The target is a putative phosphoglycerate mutase from Janibacter.

Target sequence: MTQVHLVRHGRTTWQEAGRVQGSFAGEGEPVLTDTGREQVHDAAGHLLRSLGRGEVRLVTSDLARAVESATIIAEVLAEARTGDRVNEPQIEPWVDRRWREQHLGTMEGLRRDELAPEPTPEGADVSEIRWAAGESLRDVHDRLRPALVALEATPADVTDVVVVSHEHTIRVALAALRGHRHPWRRVDWSEPLPPGSVRSLSLPVLG

Starting minibinder sequence: MIKIKILDPDVVEIDGGKYKIKVEPKNEDTDNYIVSDLKTGEEVLTIAYDLNTGKASSESKSPEMVAKIVNVYMLSQL

Here is the predicted structure of the unmutated complex.
Amino acid sequence: MTQVHLVRHGRTTWQEAGRVQGSFAGEGEPVLTDTGREQVHDAAGHLLRSLGRGEVRLVTSDLARAVESATIIAEVLAEARTGDRVNEPQIEPWVDRRWREQHLGTMEGLRRDELAPEPTPEGADVSEIRWAAGESLRDVHDRLRPALVALEATPADVTDVVVVSHEHTIRVALAALRGHRHPWRRVDWSEPLPPGSVRSLSLPVLG
Amino acid sequence: MIKIKILDPDVVEIDGGKYKIKVEPKNEDTDNYIVSDLKTGEEVLTIAYDLNTGKASSESKSPEMVAKIVNVYMLSQL
Repeated sequence: MTQVHLVRHGRTTWQEAGRVQGSFAGEGEPVLTDTGREQVHDAAGHLLRSLGRGEVRLVTSDLARAVESATIIAEVLAEARTGDRVNEPQIEPWVDRRWREQHLGTMEGLRRDELAPEPTPEGADVSEIRWAAGESLRDVHDRLRPALVALEATPADVTDVVVVSHEHTIRVALAALRGHRHPWRRVDWSEPLPPGSVRSLSLPVLG
Repeated sequence: MIKIKILDPDVVEIDGGKYKIKVEPKNEDTDNYIVSDLKTGEEVLTIAYDLNTGKASSESKSPEMVAKIVNVYMLSQL
């Protein structure tokens, strides 16, 4: 039975500055702080105590903060291998853009106090509201669904899949993997998900 | 037009007042968003979020206002 471990990337420079990140990519995009790297080292240590003895796969969002977090995890996992005096494959992060954070459109890079939320129509489904030409939570779920199907199709000899992703995307993935109907509406906002947190589930959960 | 500013995660300014928002499950179909005065801790508004429809409601404020508060809360978590 395969375990899935969803890892939120470590604290970033934009989080320290109070700037909204979303899926902003390219020059000047948010990167891990020293604290963020420490959080990810701690997460990797937790993973080592939880991983099975079979094949481990590592998947990451393509955003820099996620890729750097996945690189740290790969290094820690590689260093923990003992007695390996022959050339064996290293765990290479597989980059998957479907694990990106919710796109927030033209609000990306703004300070939180500069945000101007769109008008909310009377009776609106909050999970379908798009800010600033960005994504709704339903949009996140819809693009994530093929990646979740791929997790369910993981070969039996893979005991663990580690996925490095982002706060809203992980919350939607958790709702879906826990078997909730309409996962984009059933995000559990009461569950803490701090930077560097790990949330683990056994597959198949959807039944 | 209601002006809502995000001050910190879980903390918003609504028309000059400062509030903390806490999410609590009520039952399998409803989450409560509890809005409290930041300074006194007094609960001033409870918003029911329907997990089947995605709609927000309250006894005292318009659906439009409370849907905006819920949406801003979700954004503040990023």

All structures and binding outcomes described here come from prediction, and none has been measured.

## Variant 1: V66A

The starting sequence serves as the first working design. Its helix residue V66, which has no steady contact with the target, is shortened to alanine. Modelled in complex with the target, the variant is seemingly no different as a binder. A66 makes no steady contact either, which probably explains the tolerance. The working design keeps valine.

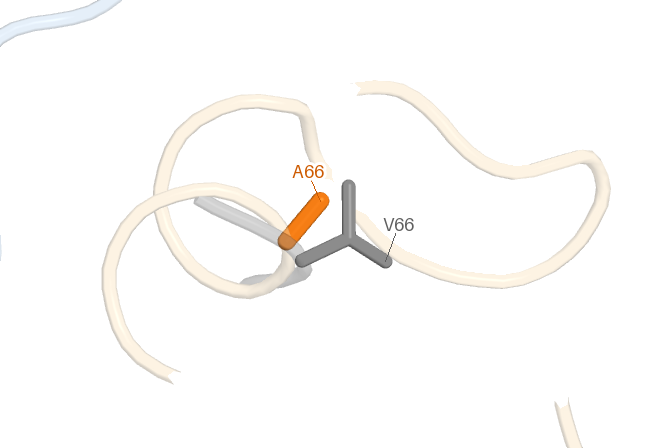
V66A is shown with the old side chain gray and the new one orange; target residues, blue in other close-ups, are too distant to be drawn. In every panel, a dashed line is a polar contact in that particular model; a bond that most other predictions lack is treated as absent in the text.

## Variant 2: A67K

Lysine replaces the binder's A67, a helix residue that grazes target T120 and V126. Once this change is made, the binder is predicted to bind far more loosely. K67 hydrogen-bonds to target T120 and the backbone of P121, but binder N71 loses its packing against target V126 and I129, and binder K55 leaves target G123. The long side chain may disturb the surrounding fit more than its new bonds can repay. Alanine stays.

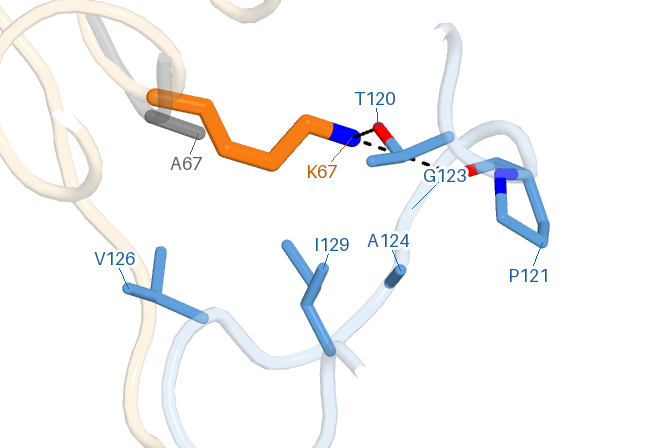
A67K is shown with target T120, P121, V126 and I129.

## Variant 3: V72F

The binder's helix residue V72, resting against target P117 and W131, becomes phenylalanine. Predicted binding is unchanged relative to the working design. F72 touches only target P117, so the larger side chain apparently brings no net gain. The variant is set aside.

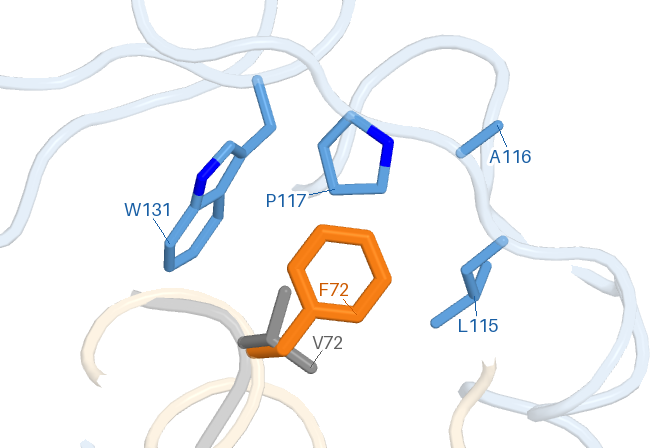
V72F is shown with target L115, A116, P117 and W131.

## Variant 4: L51Y/A67T

Two binder residues change together: loop residue L51, which lies against target R186, and A67, which brushes target T120 and V126. The modelled variant appears to be a weaker binder. Y51 contacts target R185 and R186, and T67 meets target T120, but binder N52 loses a hydrogen bond to target R186. That loss or crowding at position 67 could be responsible, and the two replacements cannot be judged separately. Neither is kept.

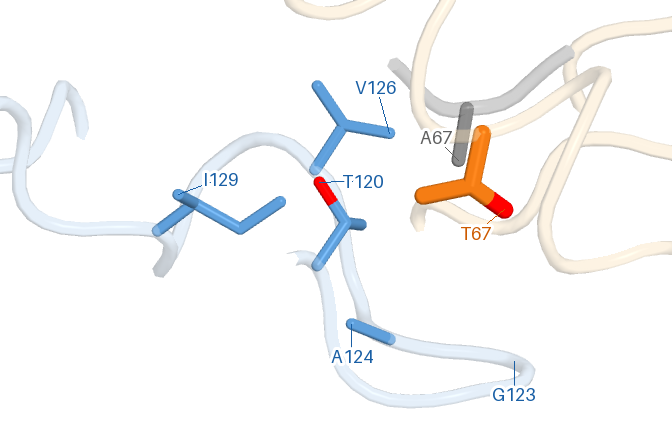
A67T is shown with target T120, V126 and I129.

## Variant 5: G54A

A methyl group is added to the binder's strand residue G54, which shares a backbone hydrogen bond with target V126. With alanine in place, the binder is expected to hold the target more loosely. The bond survives and A54 touches target D125 and R185, while binder V70 loses contact with target V126. Even a small side chain may shift the fit where two backbones approach so closely. Glycine stays.

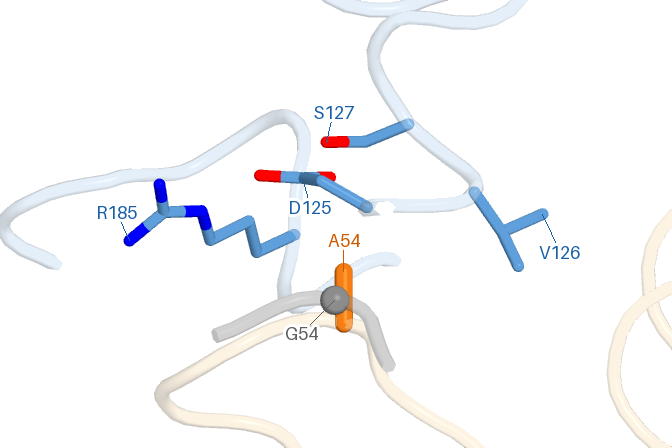
G54A is shown with target D125, V126, S127 and R185.

## Variant 6: I6Q/L75R

Two hydrophobic binder residues become polar: I6 in the first strand, which contacts target R112, and L75 in the helix, which contacts target L104 and W131. Computed binding is greatly weakened relative to the working design. Q6 still touches target R112, while R75 lies against target M107, L115 and W131 and hydrogen-bonds to the backbone of A116. Placing a charge among these nonpolar groups is plausibly costly, although this pair alone cannot apportion the loss. Both replacements are dropped.

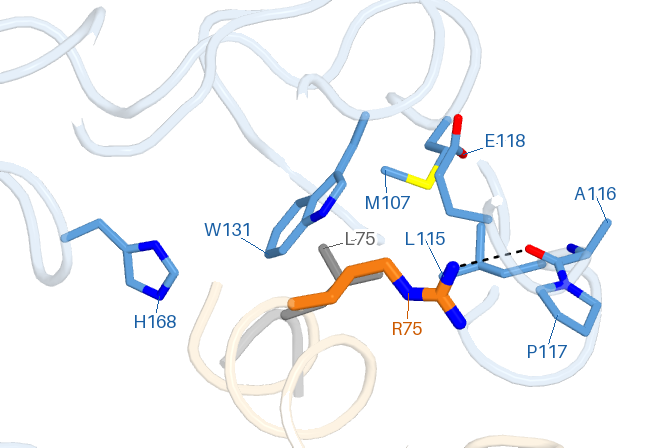
L75R is shown with target M107, L115, A116 and W131.

## Variant 7: P63I/E64K

Near the start of the binder's helix, P63 and E64 only skim target G123 and T120, respectively. Modelled with isoleucine and lysine there, the variant seems to bind about as well as before. I63 has no steady partner and K64 just reaches target E122. Neighbouring binder residues gain contacts with target T120 and E122, yet these bring no evident benefit. The working design is unaltered.

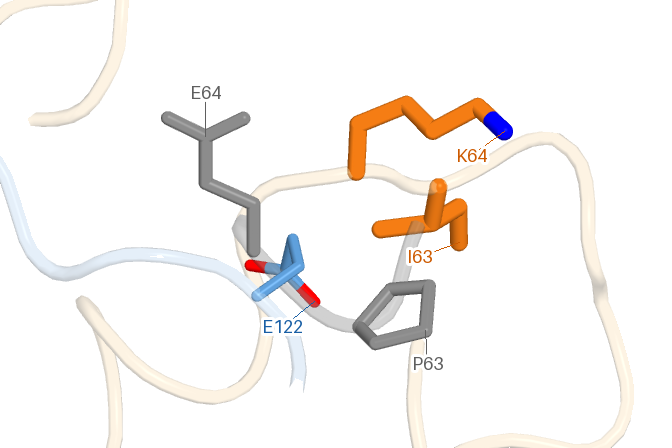
P63I/E64K is shown near target E122, with the old binder superimposed on the new pose.

## Variant 8: I6Q

Binder I6, which leans on target R112, now becomes glutamine on its own. After this replacement, the binder is predicted to bind more loosely. Q6 keeps the packing and adds a hydrogen bond to target R112, so the contacts alone do not explain the result. Isoleucine may better suit the nonpolar stem of the arginine. The loss is smaller than with I6Q/L75R, suggesting that L75R carries its own penalty in that pair. I6 is retained.

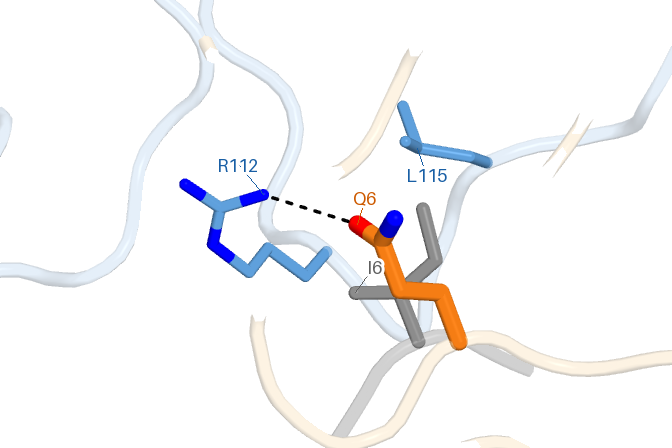
I6Q is shown with target R112 and L115.

## Variant 9: L78T

Threonine replaces the binder's terminal L78, which nestles against target E101, L104 and H168. The binding prediction is about level with that of the working design. T78 retains only the contact with target H168, implying that leucine's longer reach contributes little. The replacement is not carried forward.

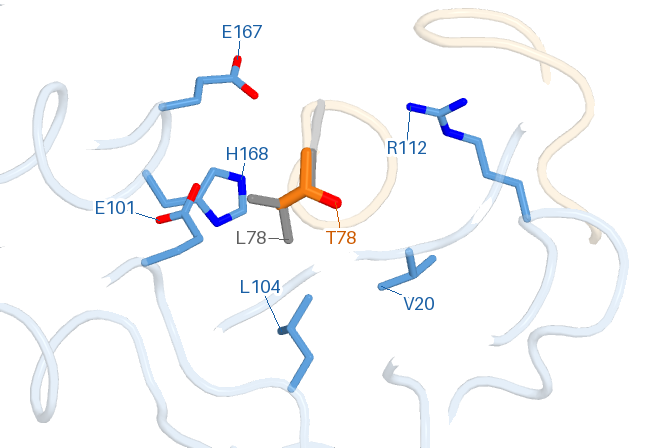
L78T is shown with target E101, L104 and H168.

## Variant 10: N71M

The binder's helix residue N71 sits against target V126, I129 and W131 and hydrogen-bonds to that tryptophan. The methionine variant, modelled with the target, is seemingly a stronger binder. M71 gives up the hydrogen bond but still contacts target I129 and W131, and a flexible nonpolar chain probably suits this hydrophobic patch better than an amide does. New hydrogen bonds also join binder Y73 to the backbone of target W189, and the backbone of binder L78 to target R8. N71M enters the working design.

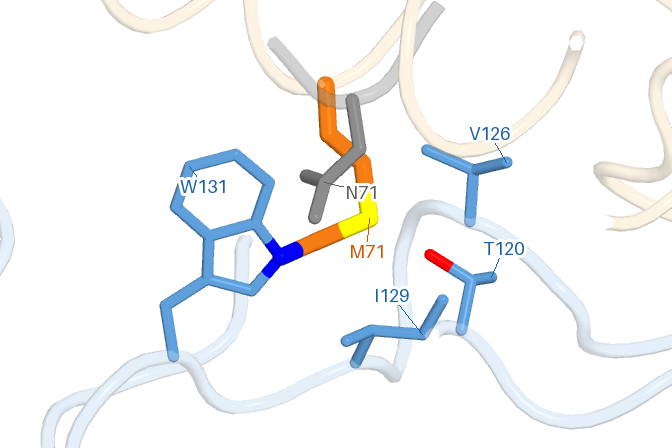
N71M is shown with target T120, V126, I129 and W131.

## Variant 11: Y73N

Asparagine replaces binder helix residue Y73, which rests on target W189 and hydrogen-bonds to its backbone. With the ring removed, the binder is expected to bind as before. N73 makes no lasting target contact, so the tyrosine's interactions appear dispensable. The working design keeps Y73.

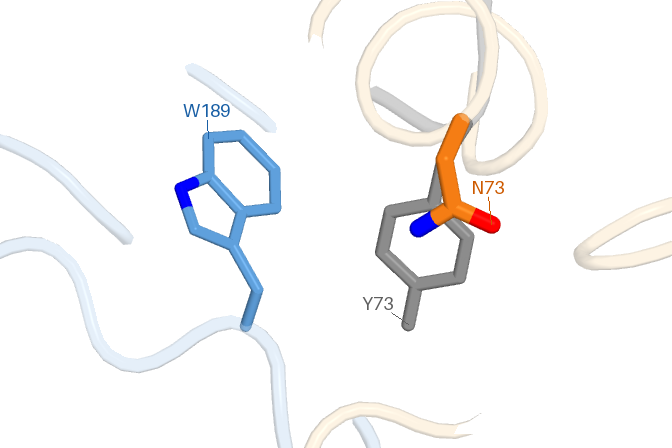
Y73N is shown with target W189.

## Variant 12: G54W

Binder G54, still bonded through its backbone to target V126, becomes tryptophan. Predicted binding falls far below that of the working design. The variant cannot be placed on the target with confidence, so its contacts are unknown. A shortage of room would fit both this result and the milder loss with alanine. Glycine remains.

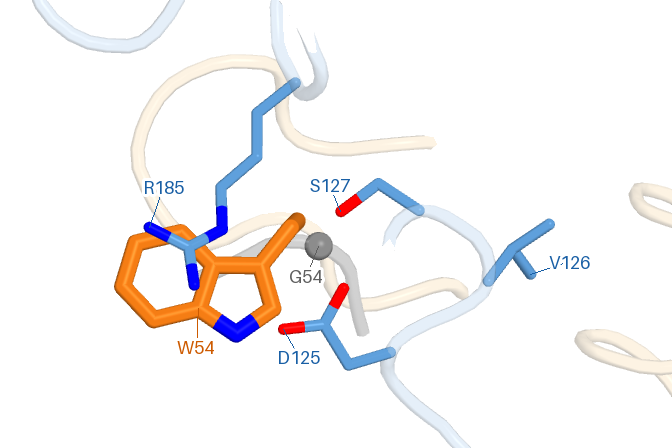
G54W is shown with target D125, V126, S127 and R185.

## Variant 13: Y49R/V72F

Binder strand residue Y49, which contacts target V126, becomes arginine, while V72, now touching only target P117, becomes phenylalanine. In the modelled complex, this variant appears to be a stronger binder. R49 forms a salt bridge with target D125 and hydrogen bonds with target S127 and the backbone of R185. F72 stays against target P117, and the backbone bond between binder G54 and target V126 is lost.

Because V72F alone makes little difference in the starting sequence, arginine's match to this acidic, polar site is the likelier source of the gain, although Y49R is not tested alone. Both replacements join N71M in the working design.

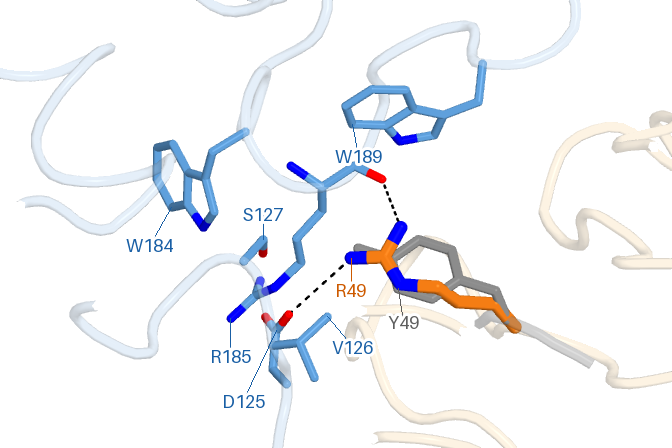
Y49R is shown with target D125, V126, S127 and R185.

## Variant 14: L78I

Binder L78, lying against target E101, L104 and H168, is exchanged for its isomer isoleucine. Once the exchange is made, the binder is predicted to hold the target much as before. I78 keeps the same partners. Together with the threonine result, this suggests that the terminus tolerates different side-chain shapes. Leucine is retained.

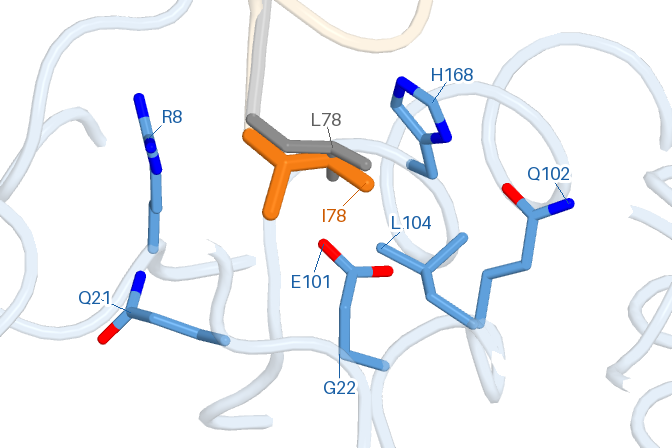
L78I is shown with target R8, E101, L104 and H168.

## Variant 15: R49D/M74Y

Aspartate reverses the charge of binder R49, the partner of target D125, S127 and R185. Tyrosine replaces binder helix residue M74, which contacts target V126, W131 and W189 and makes a backbone hydrogen bond to target H168. Computed binding is much weaker than for the working design. D49 has no steady contact and may be repelled by target D125. Y74 touches target V126, L137 and W189 but lacks the links to W131 and H168. Either replacement could contribute to the loss, and neither is kept.

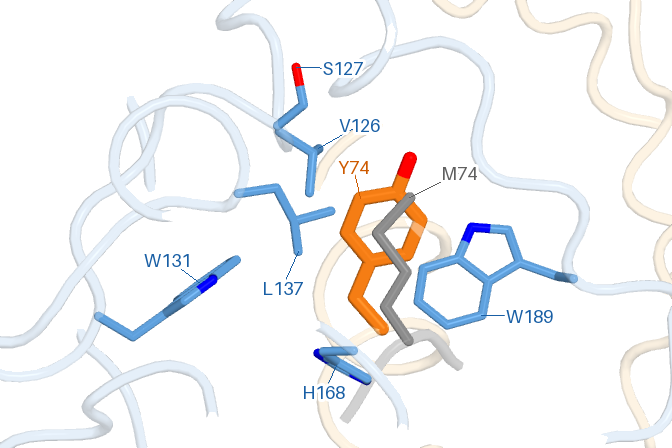
M74Y is shown with target V126, W131, L137, H168 and W189.

## The resulting design

The design with the best predicted binding is Y49R/N71M/V72F.

Final sequence: MIKIKILDPDVVEIDGGKYKIKVEPKNEDTDNYIVSDLKTGEEVLTIARDLNTGKASSESKSPEMVAKIVMFYMLSQL

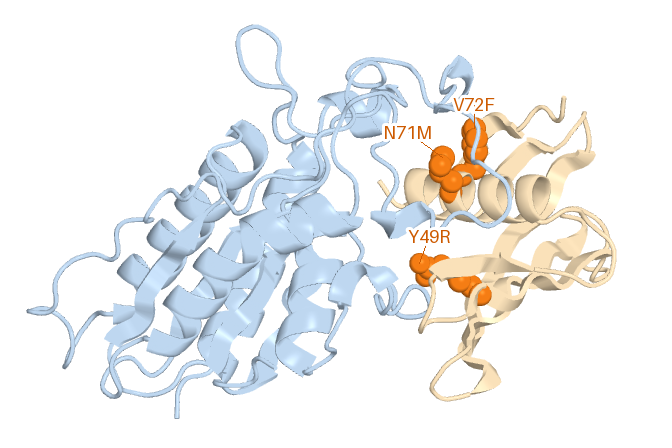
The final complex is shown with the target pale blue, the binder pale orange and the side chains changed by Y49R/N71M/V72F as orange spheres.

The predictions favor a binder helix that presents nonpolar side chains to the target surface around P117, V126, W131 and W189. Methionine is preferred to asparagine at binder position 71, with M74 and L75 packing alongside it and either valine or phenylalanine at 72. Outside the helix, they favor isoleucine at 6 against target R112 and, most likely, arginine at 49 facing target D125. Binder loop residues E28, D29 and N52 supply further polar contacts to target R186, though their importance is untested.

Binder positions 63, 64, 66, 73 and 78 accept the replacements tried with little predicted effect. The models argue against enlarging glycine at 54, placing lysine at 67 or placing glutamine at 6. Paired replacements also caution against a charge at 75 and against the combinations L51Y/A67T and R49D/M74Y. On this target, an added hydrogen bond does not by itself improve predicted binding, which seems to depend more on matching each side chain's size and polarity to its surroundings.